Engineer: The target is the response regulatory domain of transcription factor SKN7 from Chaetomium thermophilum: RVLLVEDDKTCARIGAKFLSTLDCGVDTAGDGLEAVERINQDSTRFDLIFMDIIMPNMDGVSATAMIRMVSPHVPIIAMTSNIRGEDINTYFQYGMNDVLAKPFTRDNMSRLLRRHL

The starting antibody Fv, numbered sequentially along each chain, is: VH: EVQLVQSGAEVKKPGASVKVSCKASGYISPMVTIHWVRQAPGQGLEWIGGILLVPGLTFYRRKFQGRVTMTADTSTSTVYMELSSLRSEDTAVYYCARRDAGYPEEVYWGQGTLVTVSS VL: DVQVTQSPSSLSASVGDRVTITCRSSESLARKSGYSLLSWYLHKPGKAPQLLIYEGSKRVSGVPDRFSGSGSGTDFTLTISSLQPEDFATYYCQQRKILTPTFGQGTKVEIK

Analyst: All structures and binding outcomes here are computed predictions, not measurements.

Engineer: Imagine the starting design with only heavy T33F. How would its affinity compare?

Analyst: Predicted affinity is roughly unchanged. In CDR-H1, threonine touches target M69, while the larger phenylalanine also reaches A65 and M66 on that helix. Heavy M31 meanwhile trades target R68 for V61. The starting design remains the current lead.

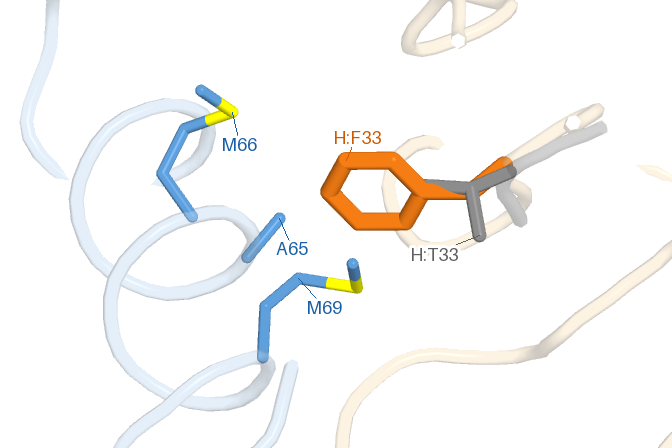
Heavy T33F beside target A65, M66 and M69, with the old side chain gray, the new one orange and target residues blue. These views use one predicted model apiece and draw its polar contacts as dashes; only those that persist from model to model count as bonds in the text.

Engineer: Does light R31Q raise, lower or preserve binding?

Analyst: It raises predicted binding slightly and is carried forward. In CDR-L1, glutamine keeps arginine's hydrogen bond to target S43 but gives up its packing against S43 and T44. Neighboring light K32 settles against target T44 and D47, perhaps helped by having less bulk and positive charge beside it.

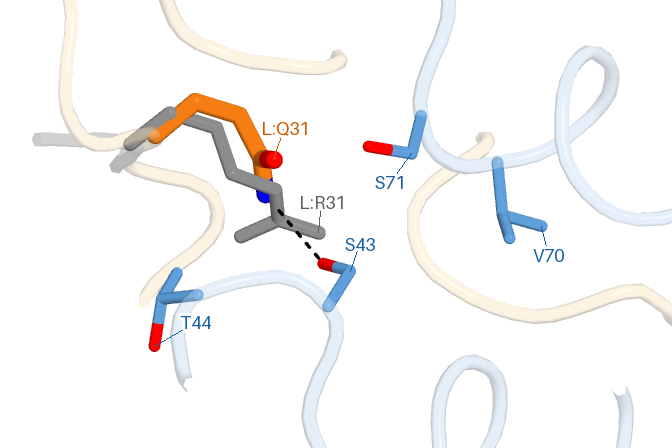
Light R31Q with target S43, T44, V70 and S71.

Engineer: Any binding benefit from light L37F?

Analyst: No predicted benefit and no harm, so leucine stays. This CDR-L1 position swaps target P72 for T44. Heavy P104 picks up target P72, while light Q31 loses its hydrogen bond, suggesting an even exchange.

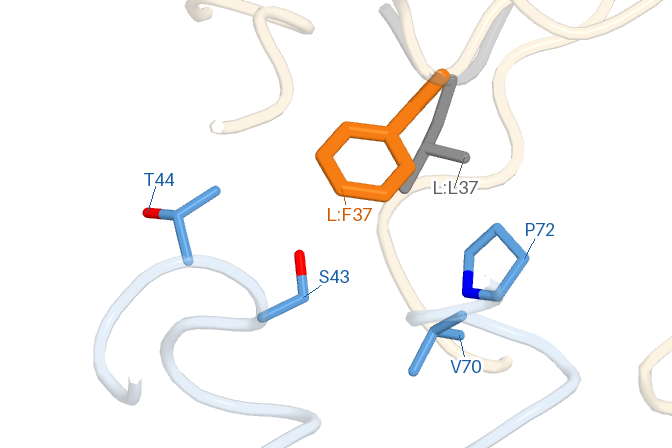
Light L37F with target S43, T44, V70 and P72.

Engineer: Is heavy T33F+G102R expected to keep, gain or lose binding?

Analyst: It is expected to gain binding, and becomes the current lead. Heavy F33 covers target A65, M66 and M69, where threonine only grazes M69. In CDR-H3, glycine has no steady contact, whereas arginine hydrogen-bonds to the backbone of target Q93 and lies against Q93 and G95. Since heavy T33F alone is neutral in the first round, arginine probably drives the gain, though the two may cooperate.

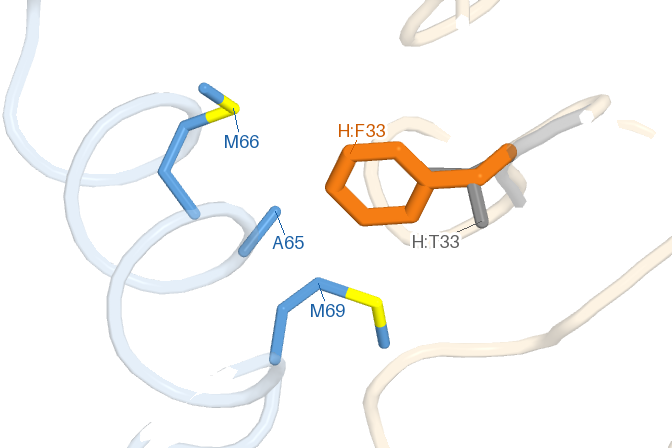
Heavy T33F with target A65, M66 and M69.

Engineer: Does heavy F33Y + light Q31S still hold the target as well?

Analyst: Yes, about as well in the predictions, and the pair is not adopted. The more polar tyrosine keeps target M69 but loses A65 and M66. Serine drops the hydrogen bond to target S43 and only brushes T44. New contacts from heavy M31, L52 and L57 may compensate.

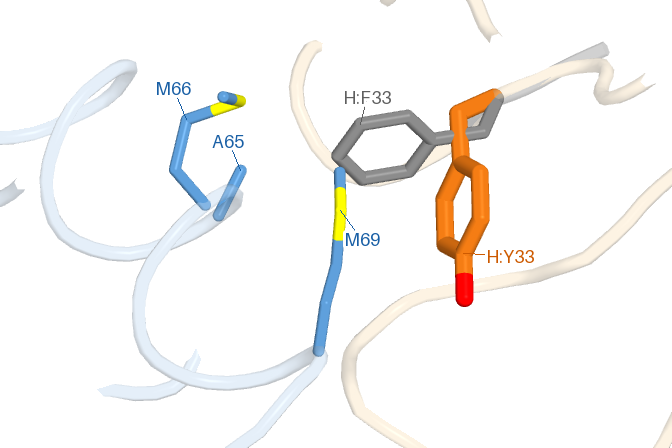
Heavy F33Y with target A65, M66 and M69.

Engineer: Would one anticipate weaker binding from heavy L57P?

Analyst: No, comparable binding is predicted, so the current lead stands. Leucine and proline both rest against target M58 from CDR-H2, which suggests that either nonpolar side chain can supply this contact.

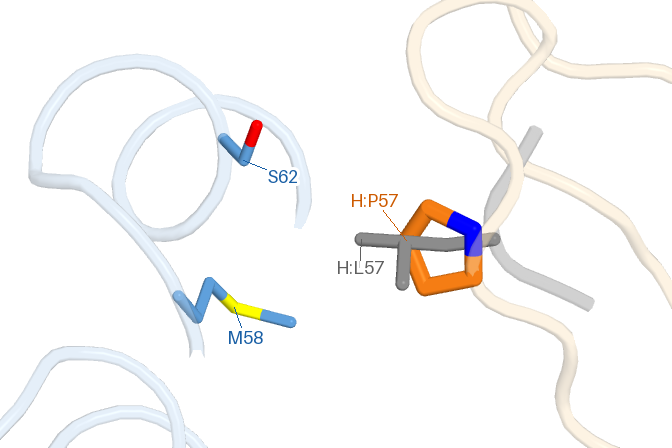
Heavy L57P with target M58 and S62.

Engineer: Suppose the only change is light K58N. How does affinity compare?

Analyst: Modelled affinity is comparable, and lysine stays. This CDR-L2 lysine only skims target H73, and the shorter, neutral asparagine makes no lasting contact, so there seems little to lose.

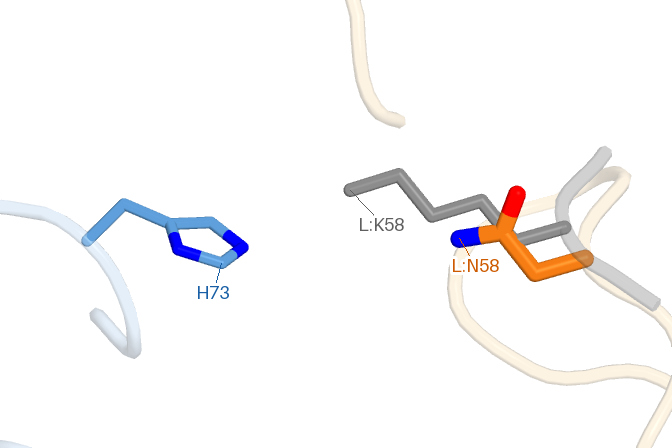
Light K58N with target H73.

Engineer: Does heavy M31A raise, lower or preserve binding?

Analyst: It preserves predicted binding, without displacing the current lead. In CDR-H1, methionine lies against target V61, A65 and Y94, while the small alanine meets Q93 and Y94. Heavy R102 loses its hydrogen bond, but new ones from heavy Y27 to target Q93 and from the heavy V54 backbone to target Y94 may offset that.

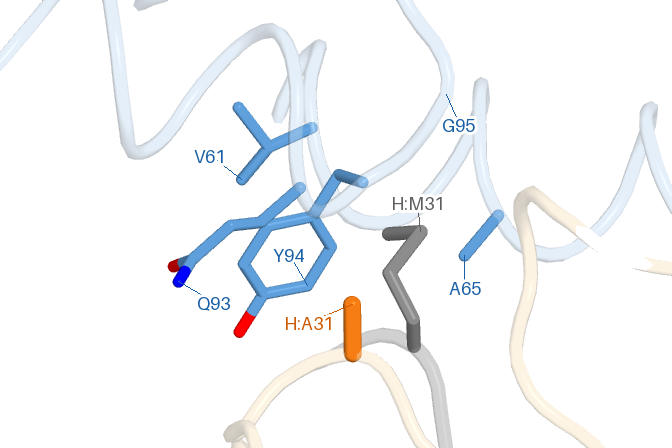
Heavy M31A with target V61, A65, Q93 and Y94.

Engineer: Any benefit from light A30S+L99E?

Analyst: None. The pair is a large predicted liability and is dropped. Light position 30 grazes target T44 either way. In CDR-L3, leucine packs against target N40, M66 and V70, with a backbone hydrogen bond to N40. Glutamate adds another bond to N40 but loses V70. Placing a charge on this largely hydrophobic patch is the likely cost, although neither change is tested alone.

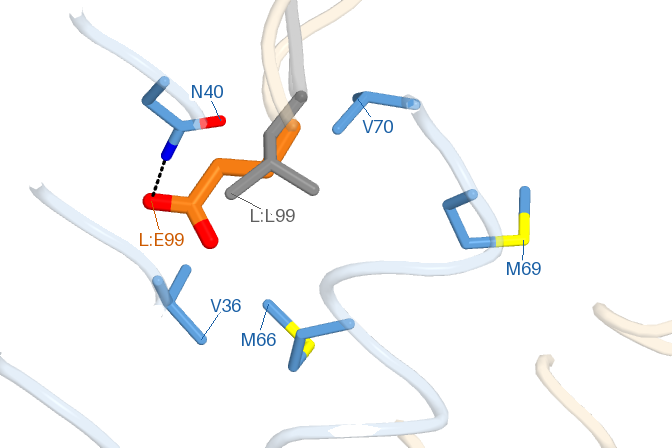
Light L99E with target V36, N40, M66, M69 and V70.

Engineer: Should heavy P30L keep, gain or lose binding?

Analyst: It is predicted to lose a great deal, so proline stays. Proline sits against target V61 and Y94, whereas the leucine variant cannot be placed reliably, leaving no contacts to explain the loss.

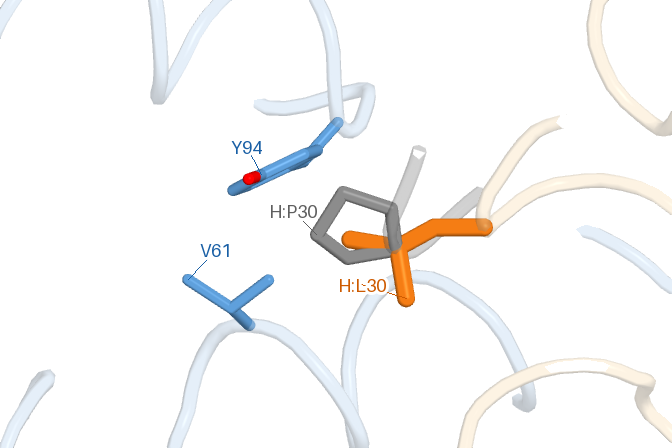
Heavy P30L with target V61 and Y94.

Engineer: Does heavy M31L hold on as well as the current lead?

Analyst: No, its predicted hold is far weaker, and it is set aside. Methionine contacts target V61, A65 and Y94, but leucine yields no trustworthy bound structure. Since alanine is tolerated, leucine's branched shape may be the difficulty, rather than the loss of methionine.

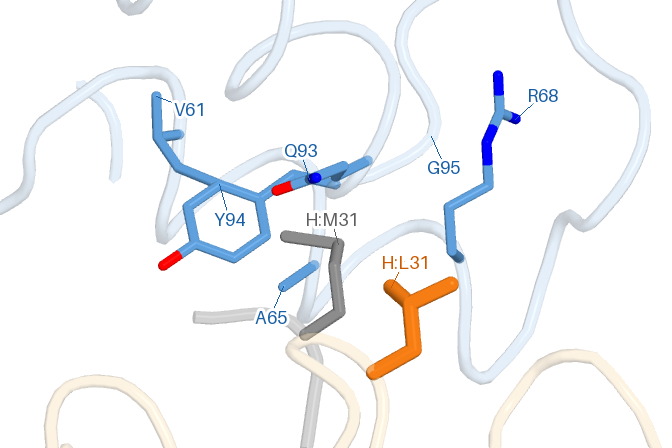
Heavy M31L with target V61, A65, R68 and Y94.

Engineer: Would one anticipate weaker binding from light Q31S alone?

Analyst: No, slightly better binding is predicted, making this the current lead. Serine gives up the hydrogen bond to target S43 and hardly reaches T44. However, light K32 shifts its hydrogen bond from the backbone of target T44 to that of R45, and packs against R45. A smaller neighbor may let the lysine sit better, though no net benefit appears alongside heavy F33Y.

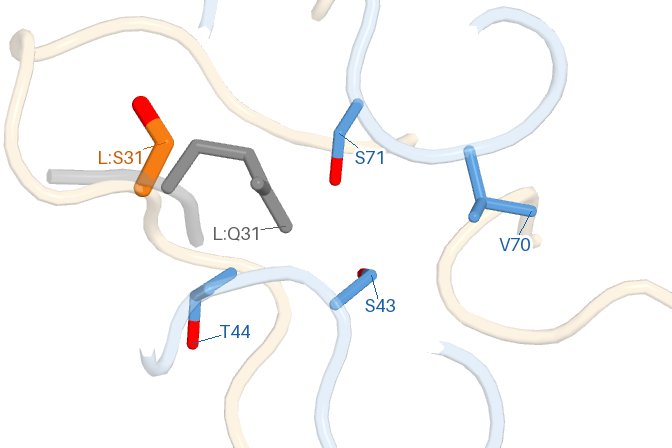
Light Q31S with target S43, T44, V70 and S71.

Engineer: Imagine the current lead with light K32S. How would affinity compare?

Analyst: Predicted affinity is lower, so lysine is retained. It forms a salt bridge with target D47 as well as the bond to the R45 backbone. Serine, short and uncharged, makes neither and only brushes target T44 and D47, which probably explains the drop.

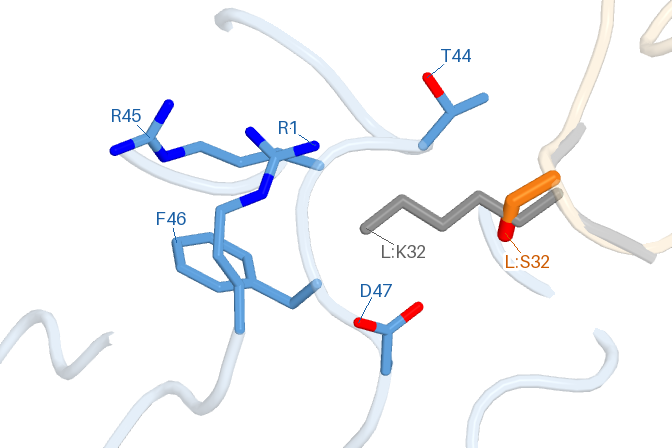
Light K32S with target T44, R45 and D47.

Engineer: Does heavy R102L raise, lower or preserve binding?

Analyst: It lowers predicted binding and is not kept. Leucine packs against target Y94 and G95, but its side chain cannot reproduce arginine's hydrogen bond to the Q93 backbone. Together with the glycine comparison, this suggests the site rewards a long hydrogen-bond donor over hydrophobic bulk.

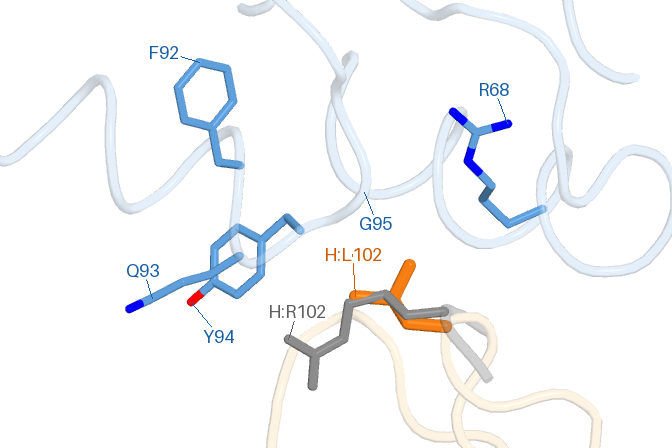
Heavy R102L with target Q93, Y94 and G95.

Engineer: Any binding benefit from heavy P30T?

Analyst: Neither benefit nor harm is predicted, and proline remains. Threonine keeps the contact with target V61 and loses Y94, so proline's rigid ring appears dispensable.

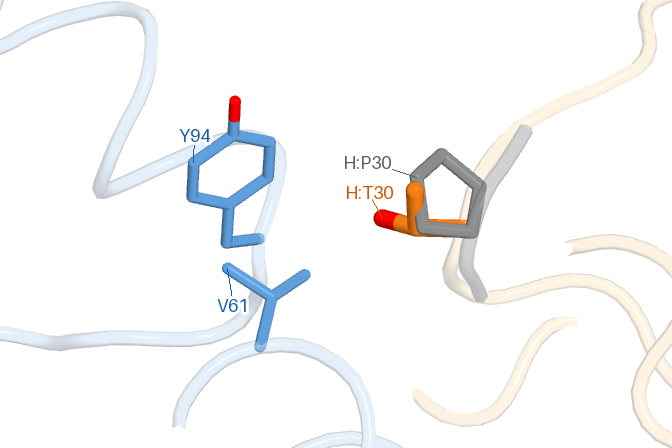
Heavy P30T with target V61 and Y94.

Engineer: Is heavy P30Y+P55S expected to keep, gain or lose binding?

Analyst: It is expected to keep it, leaving the current lead in place. Tyrosine meets target V61 and Y94 as proline does, and heavy position 55 in CDR-H2 only grazes target S62 either way. With tyrosine tolerated in this pair, size alone seems unlikely to explain the heavy P30L result.

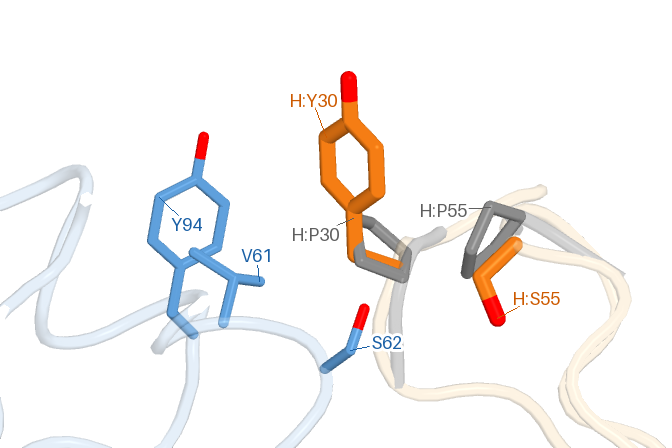
Heavy P30Y+P55S with target V61, S62 and Y94.

Engineer: Which design ranks best overall?

Analyst: The one with heavy T33F+G102R and light R31S, reached by way of glutamine. It is predicted to bind far better than the start, with a confidently modelled interface: VH: EVQLVQSGAEVKKPGASVKVSCKASGYISPMVFIHWVRQAPGQGLEWIGGILLVPGLTFYRRKFQGRVTMTADTSTSTVYMELSSLRSEDTAVYYCARRDARYPEEVYWGQGTLVTVSS VL: DVQVTQSPSSLSASVGDRVTITCRSSESLASKSGYSLLSWYLHKPGKAPQLLIYEGSKRVSGVPDRFSGSGSGTDFTLTISSLQPEDFATYYCQQRKILTPTFGQGTKVEIK

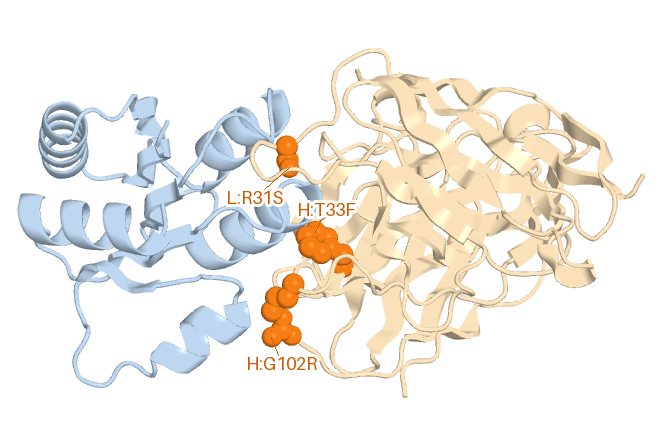
The final complex, with the target pale blue, the binder pale orange and side chains that differ from the start as orange spheres.

Engineer: What does this target want from a binder?

Analyst: The predictions favor nonpolar cover over the target's helices: heavy P30 and M31 around target V61, A65 and Y94, heavy F33, L52 and F59 across target A65, M66 and M69, and light L99 against target M66 and V70.

At the target's loops, they favor long, positively charged side chains, with heavy R102 reaching the target Q93 backbone and light K32 pairing with target D47. A small, neutral residue at light 31 is mildly preferred. Light Y35 and E55 cover the target's P72 and H73 loop, though neither is varied.

They argue against leucine at heavy 30, 31 or 102, serine at light 32, and probably a negative charge at light 99. Extra hydrophobic contact alone, as with heavy T33F, need not improve predicted binding.